# Antibody variants against a PTS EIIA type-2 domain protein

The starting design was an antibody Fv modelled against a PTS EIIA type-2 domain-containing protein from Schleiferilactobacillus.

Target: MNGMIVELRPVATTEYQTVLRSVGHFLAARQLAPTAEAFVQQVQPWPQNTASIMQQGIRVVTYAPPASADPRIVTAPLINELSFQRADRVPLWLVVVLVGQDSTRQPEFIQLVQRLTNPQAAQELHQLPPSLLTAAMRRMMVRDA

Starting design: VH: QVQLQESGPGLVKPSETLSLTCTVSGFSATSIVIHWVRQAPGKGLEWLGVIFSWGIALYNTPFTSRLTISVDTSKNQFSLKLSSVTAADTAVYYCARLLQYDVNHWGQGTLVTVSS VL: EIVLTQSPDFQSVTPKEKVTITCRASQSVRIMLHWYQQKPDQSPKLLIKHASTLESGIPSRFSGSGSGTDFTLTINSLEAEDAATYYCQQTYDTDFTFGQGTKLEIK

All structures and binding outcomes here were computed, not measured. Binder residues carry H: (heavy) or L: (light) and are numbered sequentially along each chain; target residues have no prefix.

The heavy chain lay along a largely helical stretch from Gln120 to Met140. H:Ser53 hydrogen-bonded to Gln120 and Glu124, while H:Phe52, H:Trp54, H:Ile56 and H:Leu58 supplied nonpolar contacts. The light chain's third loop covered Pro129 and Leu132 and bonded to Ser131 through its backbone.

## 1. H:isoleucine 56 to tyrosine, H:leucine 58 to valine

For predicted binding, this pair was detrimental. H:Ile56 had rested against Arg139, and H:Leu58 against Leu132 and Ala135. The mutant could not be placed reliably, and the start remained the current lead.

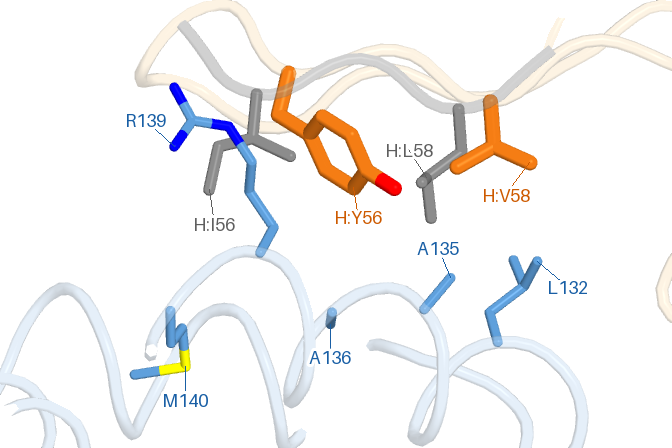
H:isoleucine 56 to tyrosine and H:leucine 58 to valine, with old side chains gray, new ones orange, and target residues including Leu132 and Arg139 blue. These views use one predicted model apiece and draw its polar contacts as dashes; the text counts only contacts that most of the models share.

## 2. H:phenylalanine 52 to tyrosine, H:serine 53 to threonine, H:leucine 58 to lysine

In this mutant, the modelled hold on the target was far weaker. No dependable pose emerged, and it was dropped. A hydroxyl near Leu128 or a charge near Leu132 may have disrupted nonpolar packing, or threonine may have disturbed the bonds to Glu124.

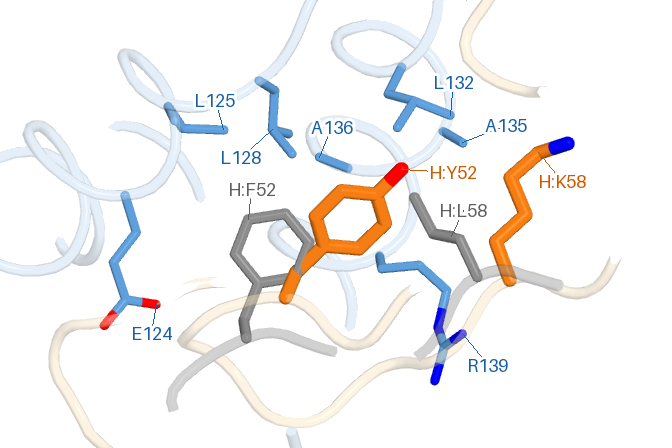
H:phenylalanine 52 to tyrosine and H:leucine 58 to lysine, overlaid on the earlier pose near Leu128 and Leu132.

## 3. H:valine 50 to glutamate

Placed in the current lead, this change seemed strongly unfavorable to predicted binding. Valine had only grazed Leu132, yet the mutant had no convincing pose and was discarded. Burying a charge beside the target's leucines was the likely cost.

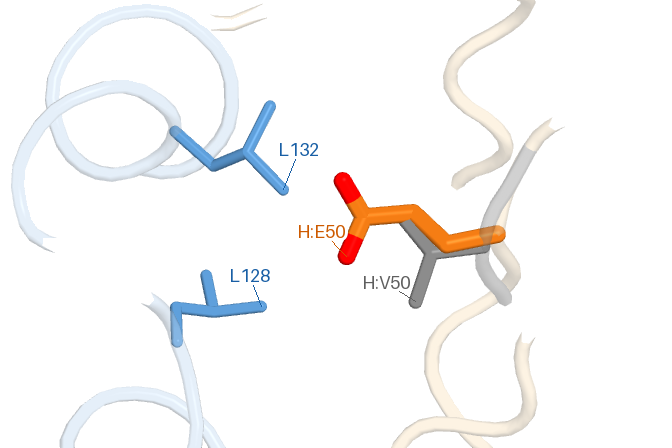
H:valine 50 to glutamate, overlaid on the earlier pose beside Leu128 and Leu132.

## 4. H:serine 31 to lysine, H:tyrosine 101 to leucine, L:aspartate 93 to serine

Once these changes were introduced, the Fv became a weaker predicted binder. Its placement was uncertain, and none was kept. Leucine could not reproduce H:Tyr101's hydrogen bond to His126, although the changes near Glu124 and Ser131 may also have mattered.

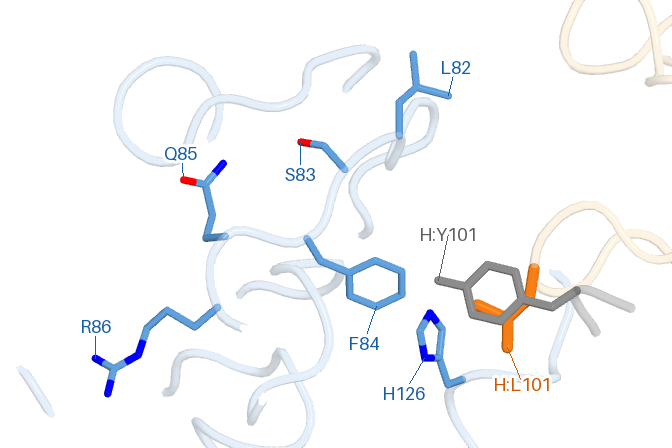
H:tyrosine 101 to leucine, with Gln85, Arg86 and His126.

## 5. H:phenylalanine 52 to leucine

As far as computed binding went, this change was beneficial. Leucine kept the packing against Glu124 and Leu128 but gave up Ala136, and H:Tyr101 lost its bond to His126. These losses did not explain the gain; perhaps leucine fitted more comfortably than a ring. The mutant became the current lead.

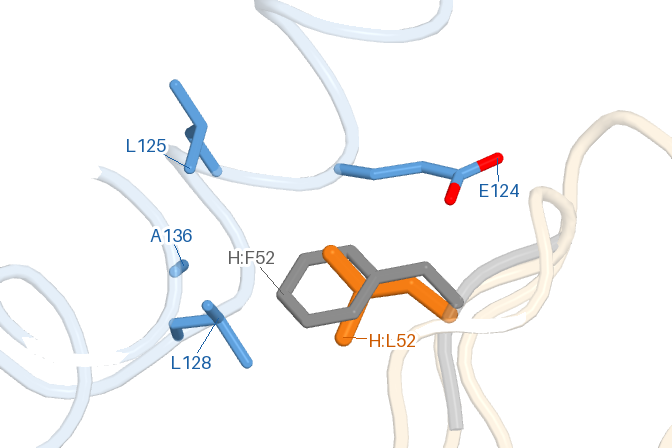
H:phenylalanine 52 to leucine, with Glu124, Leu128 and Ala136.

## 6. H:isoleucine 56 to leucine

The predicted hold on the target was essentially unchanged. Leucine still met Arg139 and added Ala136, while H:Trp54 lost Ala121. Either isomer apparently suited the site, and isoleucine stayed.

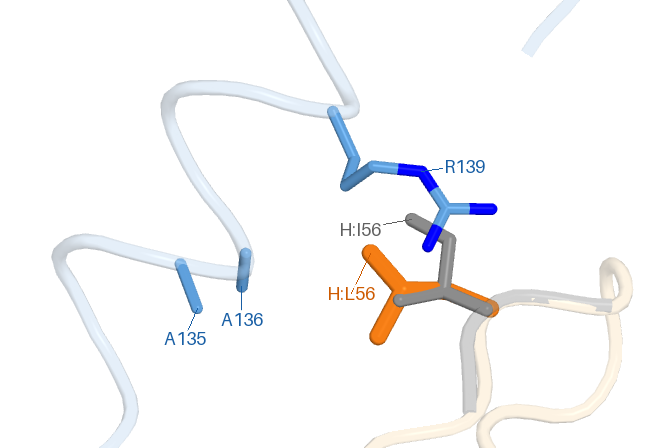
H:isoleucine 56 to leucine, beside Ala136 and Arg139.

## 7. H:threonine 30 to alanine, L:phenylalanine 96 to alanine

This pair appeared highly unfavorable to modelled binding and was rejected, with no trustworthy pose. In the current lead, H:Thr30 only brushed Gln120 and Glu124, whereas L:Phe96 covered Pro129 and Leu132. Losing the ring was a plausible cause, though it was not tested alone.

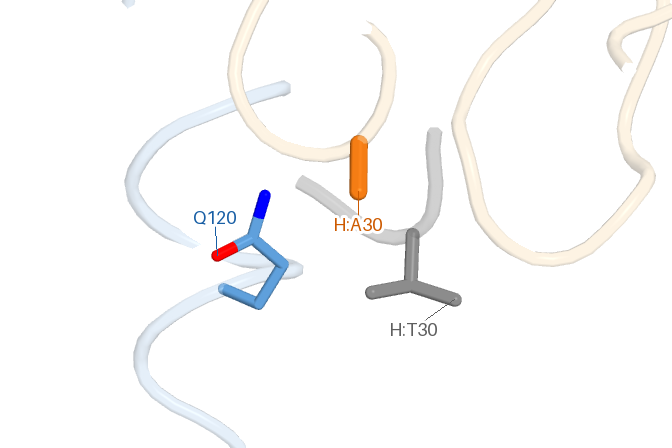
H:threonine 30 to alanine, beside Gln120.

## 8. H:serine 31 to glycine, H:leucine 99 to aspartate, L:tyrosine 92 to phenylalanine

With these changes, the Fv became a tighter predicted binder and the current lead. Where serine had made glancing contact, the H:Gly31 backbone hydrogen-bonded to Glu124 and Gln127, and H:Thr30 settled against Gln120. H:Asp99 still packed against Gln127, and L:Phe92 still skimmed Ser131. A closer approach by the first heavy loop may have helped, but no change was isolated.

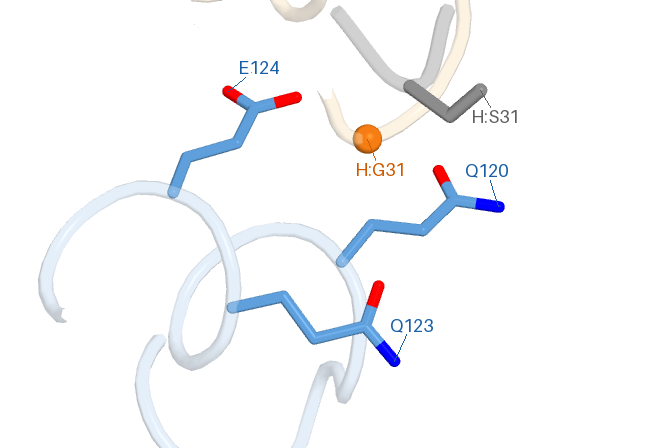
H:serine 31 to glycine, with Gln120, Gln123 and Glu124.

## 9. H:leucine 52 to serine, L:threonine 91 to valine, L:aspartate 93 to glutamate

For expected binding, this combination was severely detrimental. It gave no reliable pose and was set aside. Serine was probably too small and polar to replace leucine against Leu128, and both light-chain changes could have shifted backbone bonds to Ser131.

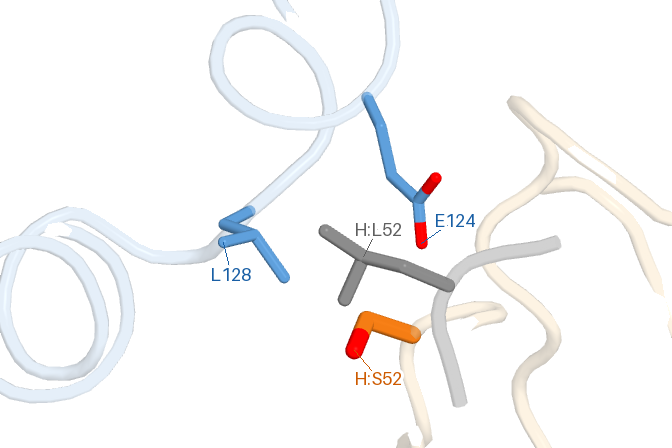
H:leucine 52 to serine, beside Glu124 and Leu128.

## 10. L:methionine 32 to valine, L:phenylalanine 92 to leucine

In this mutant, the computed hold was weaker, so the current lead stood. Methionine had reached Ile79, but the shorter valine found no consistent partner. L:Leu92 stayed marginal at Ser131, making lost reach the likelier explanation.

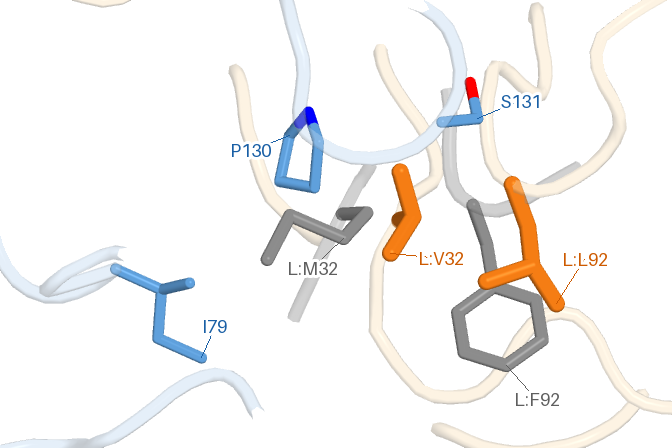
L:methionine 32 to valine and L:phenylalanine 92 to leucine, with Ile79, Pro130 and Ser131.

## 11. H:threonine 30 to glutamate, H:alanine 57 to valine

These changes seemed inconsequential for predicted binding, and neither was retained. Glutamate loosened the contact with Gln120, while H:Val50 gained packing against Leu132. H:Val57 preserved alanine's hydrogen bond to Arg139, as might be expected of a backbone contact.

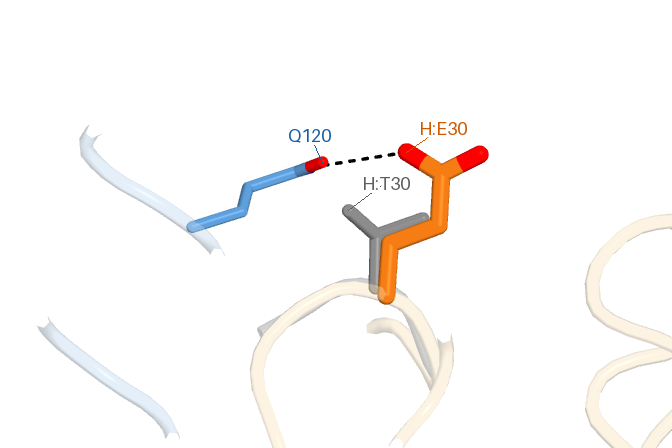
H:threonine 30 to glutamate, beside Gln120.

## 12. H:leucine 58 to phenylalanine, H:aspartate 99 to asparagine

Once this pair was introduced, modelled binding was neither tighter nor weaker. The ring added Ala136 and Arg139 to leucine's contacts, and L:His50 met Ile79, but H:Trp47 lost Leu132 and H:Trp54 lost Ala121. H:Asn99 kept Gln127. Gains and losses may have cancelled, and the current lead stayed.

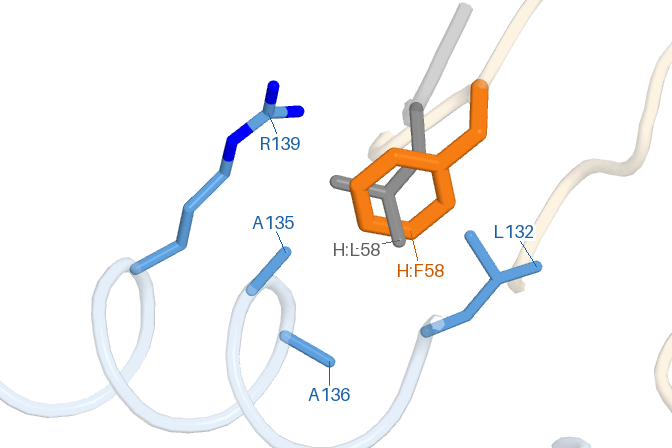
H:leucine 58 to phenylalanine, with Leu132, Ala135, Ala136 and Arg139.

## 13. H:tryptophan 54 to serine, L:arginine 30 to aspartate

In terms of predicted binding, this pair was beneficial, and both changes were carried forward. Serine gave up tryptophan's packing against Ala121 and Met140 but kept a hydrogen bond to Glu124 and added one through its backbone, while H:Gly31 lost its own to that residue. H:Gln100 gained Pro130, and L:His50 gained Ile79. L:Arg30 had grazed Pro10; aspartate made no lasting contact but may have eased repulsion near Arg9.

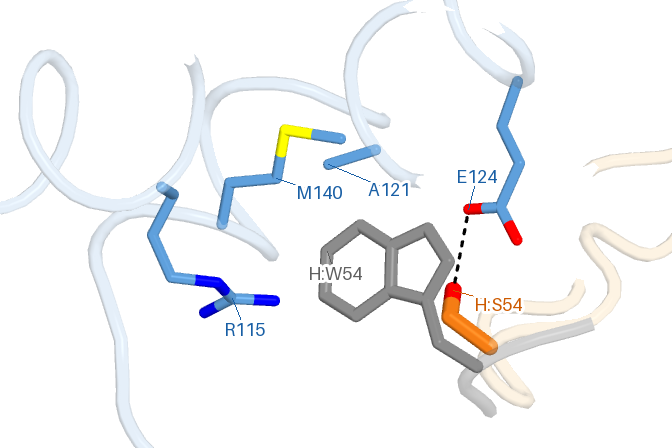
H:tryptophan 54 to serine, with Ala121, Glu124 and Met140.

## 14. H:glycine 31 to alanine, L:phenylalanine 92 to aspartate

This mutant's predicted hold was stronger, and it became the current lead. Alanine kept the backbone bond to Gln127 and nestled against Gln120, Gln123 and Glu124. Where phenylalanine had skimmed Ser131, L:Asp92 formed a salt bridge with Arg9, which L:Asp30 now also met. Together these gains apparently outweighed losing H:Thr30's packing against Gln120 and H:Gln100's bond to the Leu128 backbone.

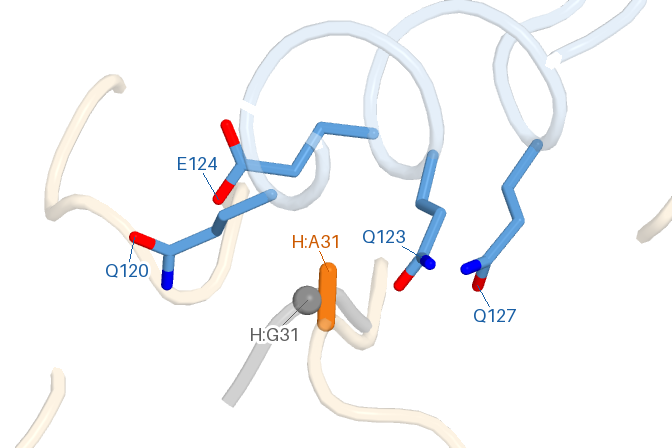
H:glycine 31 to alanine, with Gln120, Gln123, Glu124 and Gln127.

## The best design and what the predictions favored

Mutant 14 ranked best, with a confidently modelled interface and far better predicted binding than the start. It carried H:Ala31, H:Leu52, H:Ser54, H:Asp99, L:Asp30 and L:Asp92, of which only H:Leu52 was tested alone.

Final design: VH: QVQLQESGPGLVKPSETLSLTCTVSGFSATAIVIHWVRQAPGKGLEWLGVILSSGIALYNTPFTSRLTISVDTSKNQFSLKLSSVTAADTAVYYCARLDQYDVNHWGQGTLVTVSS VL: EIVLTQSPDFQSVTPKEKVTITCRASQSVDIMLHWYQQKPDQSPKLLIKHASTLESGIPSRFSGSGSGTDFTLTINSLEAEDAATYYCQQTDDTDFTFGQGTKLEIK

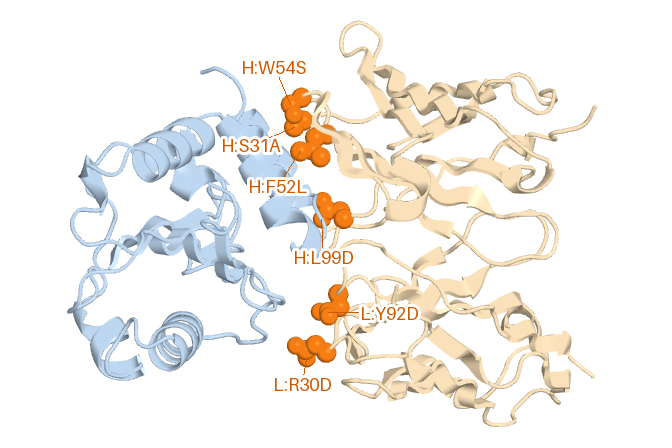
The final complex, with the target pale blue, the binder pale orange and side chains differing from the start as orange spheres.

The predictions favored nonpolar cover over Leu128, Pro129 and Leu132, supplied by H:Val50, H:Leu52, H:Leu58 and L:Phe96. Around Glu124 and Gln127 they favored small residues that hydrogen-bonded through backbone or hydroxyl: H:Ala31, H:Ser53 and H:Ser54. Acidic side chains at L:30 and L:92 suited Arg9.

They disfavored glutamate at H:50, as well as combinations that put polar groups on the leucine patch or shortened L:Met32, L:Phe96 or H:Tyr101. Extra bulk and extra contacts did not reliably improve predicted binding.